User: The target is a MalT-like TPR region domain-containing protein from Strongyloidea: MKDADKASKACFELAKAGERLCREGKFHEAIPRFLDALRLGTTNLSTLSAIYCQLGNAYFSVNDMDDAFIYHSYDAVVARLMHDRLGEAKAYGNMGNVKKMKEEFADALDLTRRQLSIASELDDKVS

The starting design is a 63-residue minibinder: MKDFTKEIKEIIEYAKDPEKNFDKIEKLVEKISDEGSDEIIKLLAQILMLASENGNEEYLKLL

Here is the predicted structure of the unmutated complex.
Amino acid sequence: MKDADKASKACFELAKAGERLCREGKFHEAIPRFLDALRLGTTNLSTLSAIYCQLGNAYFSVNDMDDAFIYHSYDAVVARLMHDRLGEAKAYGNMGNVKKMKEEFADALDLTRRQLSIASELDDKVS
Amino acid sequence: MKDFTKEIKEIIEYAKDPEKNFDKIEKLVEKISDEGSDEIIKLLAQILMLASENGNEEYLKLL
């Protein structure tokens, strides 16, 4: 129990270090920090989602579109498990951007439509 | 307690190539999200972490 708490805190600290490196534009250096955070693990789904999102963004920034898509798709899964519709829509948008960069425009359109479908759903709740 | 071992193993396999398999992953995840306990949901999230690190087979032994 205490060891799991220490590992989860260490995971969060590594994710914060990766995030800082991303803000400095040091994406190649950020990636190992996020991967080390994943290896330590966390039971906090919000932390896990943030790691996947930022890892996907970092891979996107270094033009590794295959890994960018993988981690943004994992973020979509975690958002679904959390019932976080806004986070799910964000993940679909990020996956769509990867497909656009790969010039796979039919897939990009489909992912953008999924994002818009969630946005429409949430707007209906407000109205 | 529902047993989602088969679904989790399928998700791990499909997650090796999400570009081809994302729709299949989503369908299985929806079932776990709707019917699974919080413990199973957290286990799936941890398994996805290790899938991204080539640790899939190690976690299969926990199932």
């Amino acid at each position: 129990m205490k060891d799991a708490d220490k590992a989860s805190k260490a995971c969060f600290e590594l994710a914060k270090a990766g995030e800082r490196l991303c803000r400095e534009g040091k994406f190649h250096e950020a990636i190992p920090r996020f991967l080390d955070a994943l290896r330590l693990g966390t039971t906090n789904l919000s932390t896990l989602s943030a790691i996947y999102c930022q890892l996907g963004n970092a891979y996107f920034s270094v033009n590794d579109m295959d890994d960018a898509f993988i981690y943004h798709s994992y973020d979509a899964v975690v958002a679904r498990l959390m019932h976080d519709r806004l986070g799910e829509a964000k993940a679909y948008g990020n996956m769509g951007n990867v497909k656009k960069m790969k010039e796979e425009f039919a897939d990009a359109l489909d992912l953008t439509r999924r994002q818009l479908s969630i946005a429409s759903e949430l707007d209906d709740k407000v109205s | 307690m529902k047993d989602f071992t088969k679904e989790i193993k399928e998700i791990i396999e499909y997650a090796k190539d999400p570009e081809k398999n994302f729709d299949k992953i989503e369908k299985l995840v929806e079932k776990i999200s709707d019917e699974g306990s919080d413990e199973i949901i957290k286990l799936l999230a941890q398994i996805l972490m290790l899938a991204s690190e080539n640790g899939n087979e190690e976690y299969l032994k926990l199932l």

Where does it sit?

Advisor: All structures and binding effects here are computed, not measured. The binder lies across a mostly helical surface. Its second helix places Phe22 against target Tyr92 and Met95, with binder acids nearby pairing with target lysines and arginines. Binder Val29, Ile41 and Leu44 gather around target Leu81, and the third helix also meets target Tyr52, Tyr71 and Tyr74.

User: Binder Glu53, in a loop, only grazes target Leu35 and Leu38. Hypothetically, would E53Y make binding worse or better?

Advisor: Neither, by prediction. The tyrosine rests against target Arg39, but that contact apparently adds little. The starting design remains the parent, the one on which edits are made.

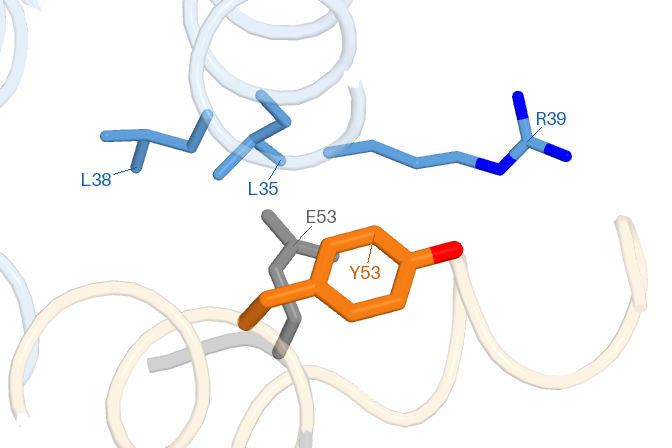
E53Y is shown with the old side chain gray, the new one orange, and target Leu35, Leu38 and Arg39 blue. These views use one predicted model apiece and draw its polar contacts as dashes; some don't hold up in repeat predictions, and the text doesn't count them.

User: Binder Phe22 nestles against target Ser73, Ala76, Tyr92 and Met95. Does F22I leave binding unchanged?

Advisor: No, predicted binding drops sharply, and no reliable bound arrangement emerges. Isoleucine is hydrophobic too, but its branched shape probably cannot cover the surface that a flat ring does.

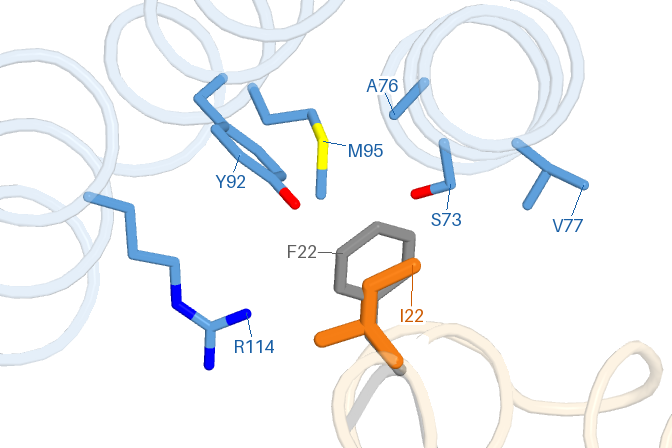
F22I is shown with target Ser73, Ala76, Tyr92 and Met95.

User: With valine replacing that same ring, does F22V hold onto the target as well as the parent?

Advisor: No, it is predicted to hold on far less well. Its placement is uncertain, but valine is smaller still and would likely leave much of the patch uncovered.

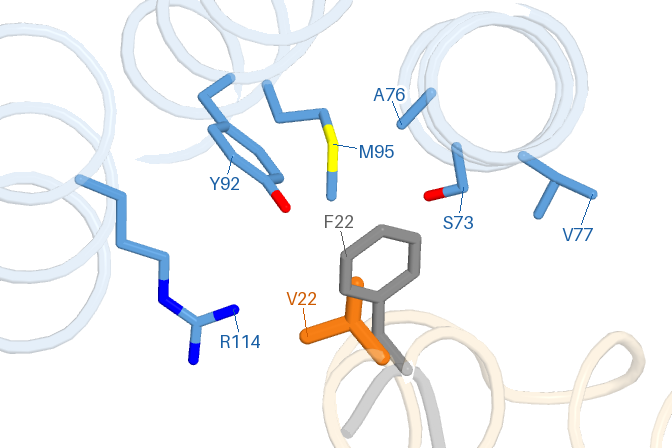
F22V appears among target Ser73, Ala76, Tyr92 and Met95.

User: Rate F22H, at the same patch: helps, hurts, or neutral?

Advisor: It hurts predicted binding, though less than isoleucine or valine. The docking is again unsettled. Histidine keeps a flat ring, but a smaller, more polar one, which may suit this largely nonpolar spot poorly.

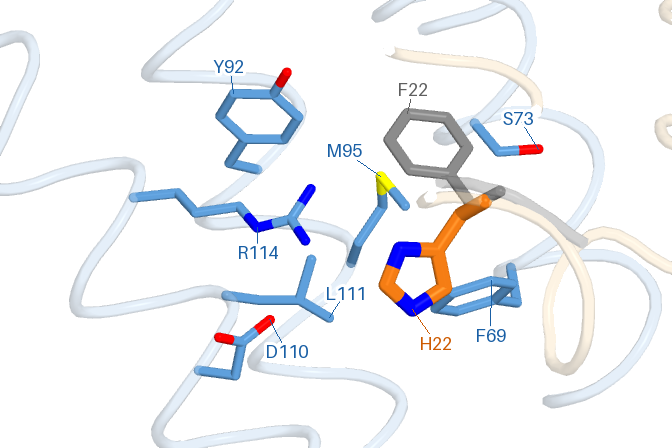
F22H is drawn with target Phe69, Ser73, Tyr92 and Met95.

User: Binder Leu44, in the third helix, leans on target Leu81. For binding, is L44Y an upgrade or a downgrade?

Advisor: A predicted downgrade, with no trustworthy structure to explain it. Possibly the larger, hydroxyl-tipped ring fits badly where two leucines meet.

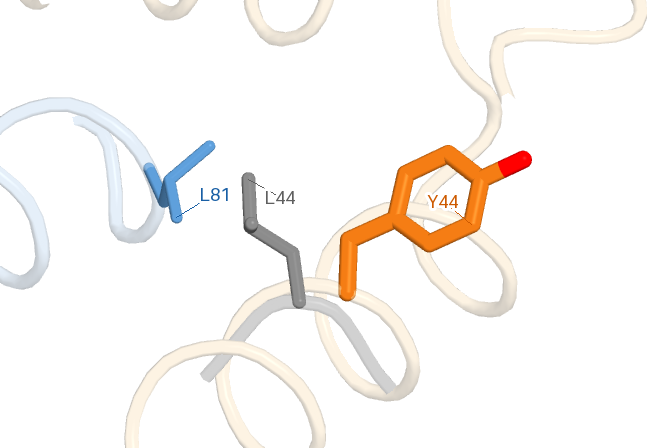
L44Y is shown beside target Leu81.

User: Binder Glu30, in the second helix, just brushes target Arg80. Would E30R make binding worse or better?

Advisor: Worse, in the prediction. The new contacts are uncertain, but reversing the charge puts one arginine near another, so repulsion is a plausible cause.

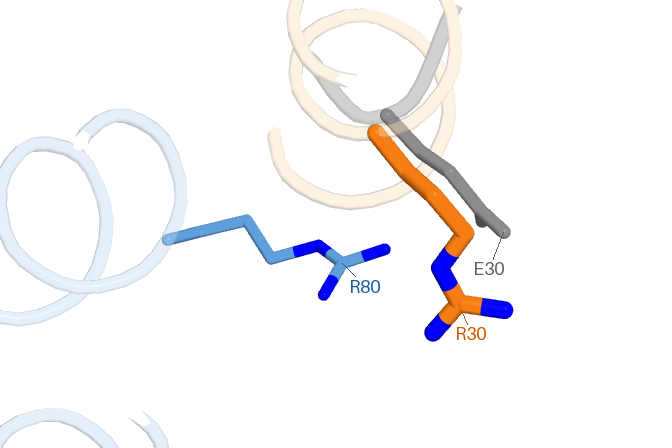
E30R appears beside target Arg80.

User: Back at binder Phe22, against target Tyr92 and Met95, does F22L leave binding unchanged?

Advisor: No, computed binding goes down, and the binder cannot be placed with confidence. Like histidine, leucine costs less than isoleucine or valine, perhaps because those two branch next to the backbone, which helices tolerate less well. Hydrophobicity alone seems insufficient here.

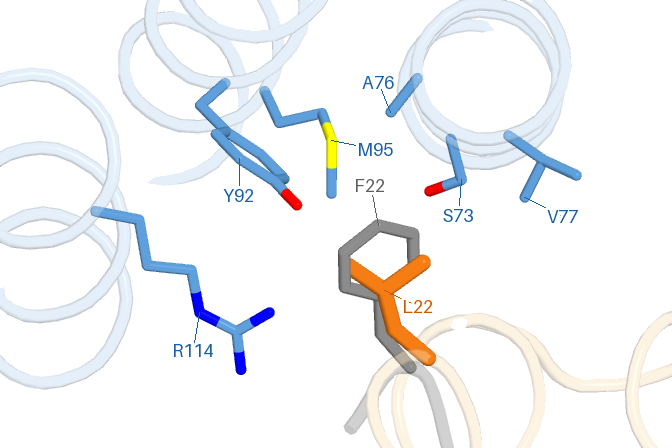
F22L is drawn among target Ser73, Ala76, Tyr92 and Met95.

User: Binder loop residue Glu19 touches target Phe69 and forms salt bridges with Lys99 and Lys102, though it lies near the target's acidic Asp66 and Glu104. Does E19A hold on as well as before?

Advisor: No, it is expected to hold on less well, and its bound position is unclear. Alanine removes any repulsion, but probably loses more by giving up both the packing and the salt bridges.

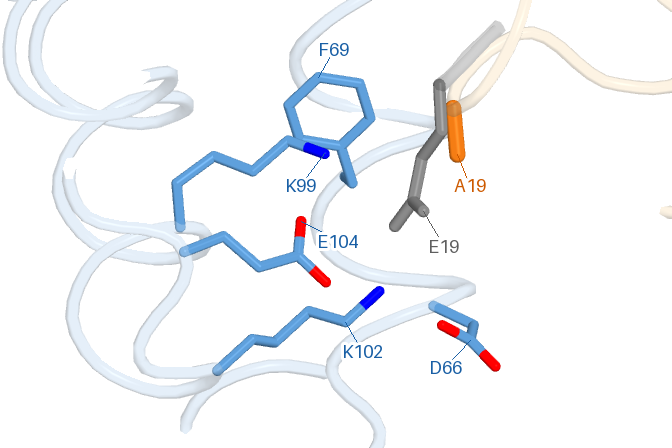
E19A is shown with target Asp66, Phe69, Lys99, Lys102 and Glu104.

User: Binder Glu26, in the second helix, pairs with target Arg80 and Arg114, hydrogen-bonds to Tyr92 and sits near Glu88. Does E26M help, hurt, or make no difference?

Advisor: It helps predicted binding. Methionine lies against target Ala76, Val77 and Arg80, with a backbone hydrogen bond to Arg80. Covering nonpolar surface and removing an acid near Glu88 seem to outweigh the lost polar contacts, including binder Ala15's backbone bond to target Tyr74. This design becomes the parent.

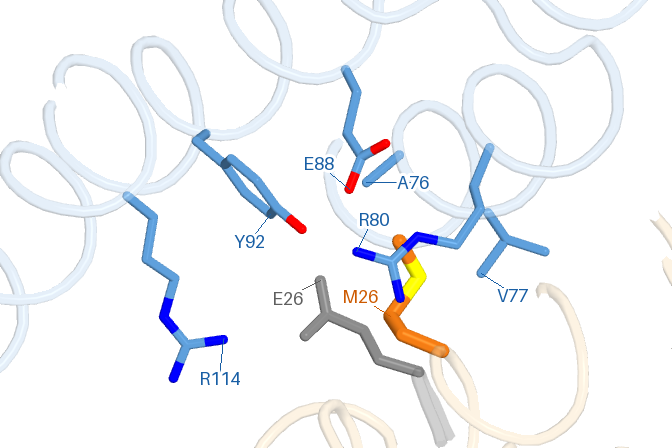
E26M appears with target Ala76, Val77, Arg80, Glu88 and Arg114.

User: In this parent, binder Leu48 in the third helix touches target Val77. Is L48F an upgrade or a downgrade?

Advisor: Neither; it is modelled as a sideways move. Phenylalanine keeps Val77, reaches target Tyr74 and makes a backbone hydrogen bond to target Tyr52. Binder Ser52 loses its own packing against Tyr74, however, so the changes may cancel. Leu48 stays.

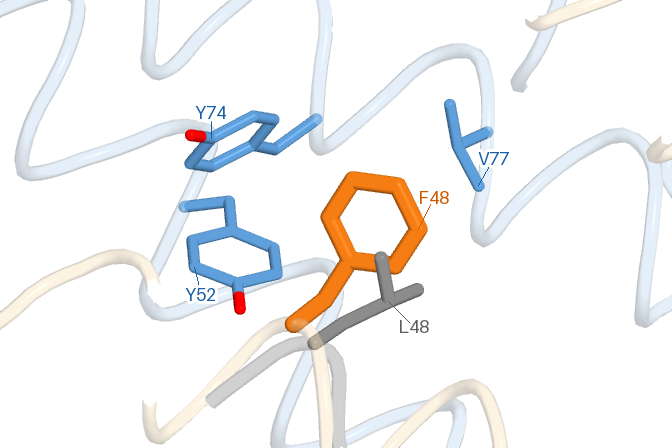
L48F is drawn with target Tyr52, Tyr74 and Val77.

User: Binder Glu19 now touches target Phe69 and pairs with Lys99, still near Glu104. Would E19W make binding worse or better?

Advisor: Neither, as computed, so Glu19 stays. Tryptophan spreads over target Phe69, Met95, Lys99, Asp107 and Leu111, and hydrogen-bonds to Asp107. Unlike alanine, it offers packing that may compensate for the missing salt bridge.

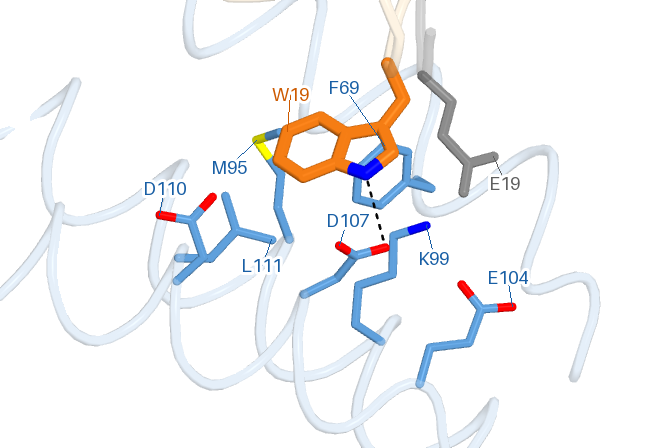
E19W is shown with target Phe69, Met95, Lys99, Asp107 and Leu111.

User: Binder Asp23, in the second helix, forms a salt bridge with target Arg114. Does D23W leave binding unchanged?

Advisor: Yes, predicted binding is about the same. The ring meets target Tyr92, Leu111 and Arg114, and binder Glu19 and Met26 gain some packing. This looks like an even trade for the charge pair, and the edit is not kept.

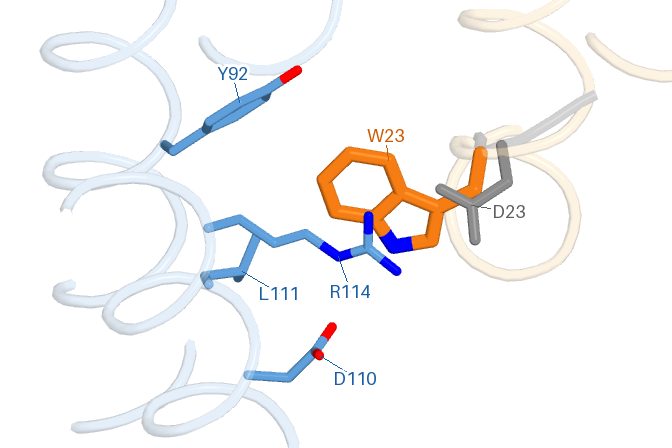
D23W appears with target Tyr92, Leu111 and Arg114.

User: Binder Ser33, in the second helix, touches target Leu81 and hydrogen-bonds to target His83 and the backbone of Arg80 and Leu81. Does S33A still hold on as well?

Advisor: Yes, and even better, the prediction says. Alanine keeps the Leu81 contact and a backbone hydrogen bond to His83, but loses the hydroxyl's bonds, so contacts alone do not explain the gain. Alanine favors helices and has no hydroxyl to pull out of water, which may help. S33A joins E26M in the parent.

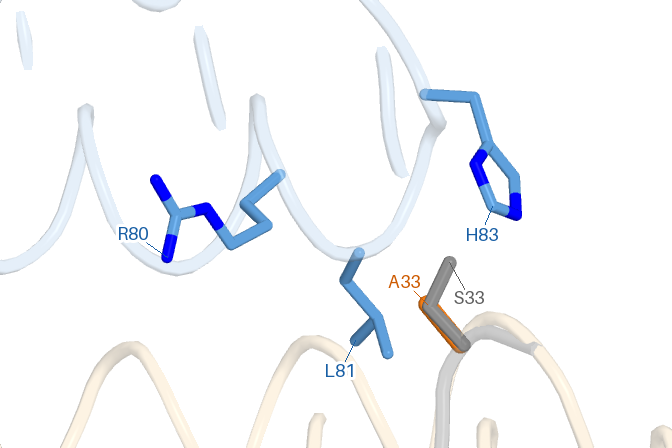
S33A is drawn with target Arg80, Leu81 and His83.

User: Binder Ala45, in the third helix, scarcely reaches target Leu45 and Leu48. Rate A45I: helps, hurts, or neutral?

Advisor: It hurts modelled binding. Isoleucine contacts both leucines and target Leu81, but binder Ile41 loses its hold on Leu81. The added bulk may displace a neighbor that already fits well.

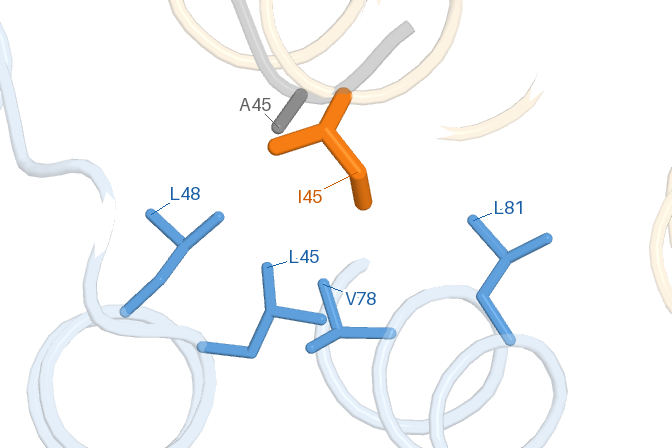
A45I is shown with target Leu45, Leu48, Val78 and Leu81.

User: Binder Pro18, in a loop, makes only glancing contact with target Ile70. Is P18I an upgrade or a downgrade?

Advisor: A large predicted upgrade. Isoleucine settles against target Ile70, Ser73 and Tyr74, and binder Ile25 now meets target Val77. It probably covers surface that proline cannot reach, and may let the loop adjust. P18I is carried into the parent.

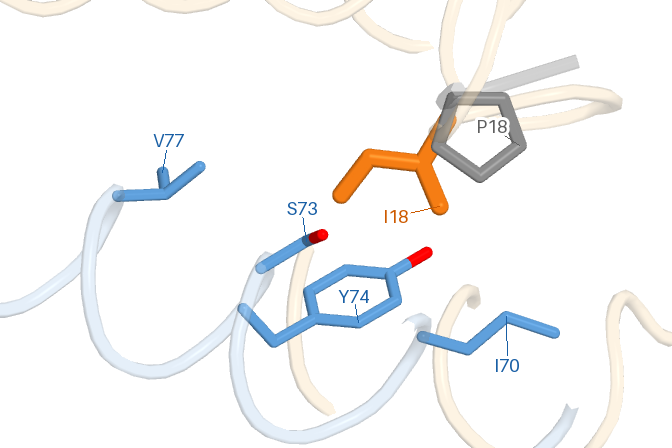
P18I appears with target Ile70, Ser73, Tyr74 and Val77.

User: Binder Ser52, in the third helix, sits against target Tyr52 and Tyr74, hydrogen-bonding to Tyr52 and, through its backbone, to target Tyr71. Would S52R make binding worse or better?

Advisor: Worse, by prediction. Arginine forms a salt bridge with target Asp67 and touches Ile70 and Tyr74, while binder Met49 and Glu53 gain contacts. But target Tyr52 loses its hydrogen bonds to binder Ser52 and Leu48, and binder Ile25 and Met26 lose some packing. The long side chain may shift the binder out of its close fit.

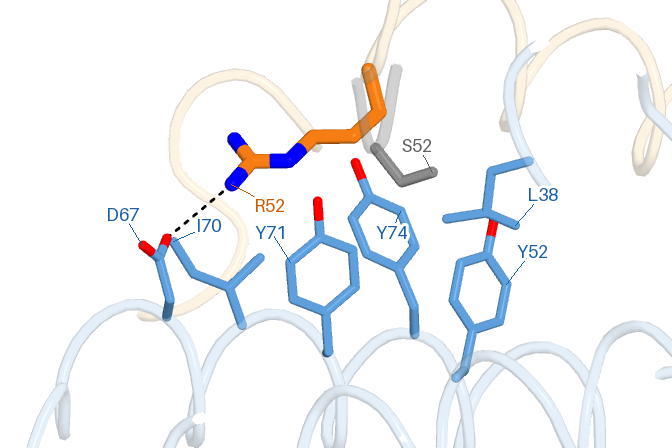
S52R is drawn with target Tyr52, Asp67, Ile70, Tyr71 and Tyr74.

User: Which design is best overall?

Advisor: The one carrying P18I, E26M and S33A. Its interface is modelled with confidence, and it is predicted to bind far better than the start.

Its sequence is: MKDFTKEIKEIIEYAKDIEKNFDKIMKLVEKIADEGSDEIIKLLAQILMLASENGNEEYLKLL

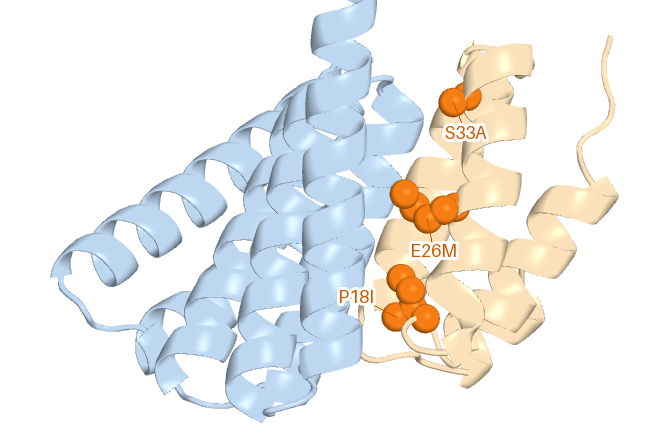
The whole final complex shows the target pale blue, the binder pale orange, and the side chains changed by P18I, E26M and S33A as orange spheres.

User: What does this target want from a binder?

Advisor: The predictions favor well-fitted nonpolar side chains along the target helix from Ile70 to Leu81. On the binder, that means Ile18, Met26 and a small Ala33, supported by Ile25, Val29, Ile41, Leu44 and Leu48. Position 22 favors phenylalanine, against target Tyr92 and Met95, over every smaller replacement tried.

Around this core, binder Glu19, Asp23 and Glu30 pair with target Lys99, Arg114 and Arg80 respectively. Tryptophan can stand in at 19 or 23, but brings no clear predicted gain, and neither do the aromatic edits at 48 and 53.

The predictions favor keeping binder Ala45 and Ser52 small, and argue against alanine at 19, arginine at 30 and tyrosine at 44. Added bulk appears useful where it covers open nonpolar surface, and is best avoided where it unsettles packing already in place.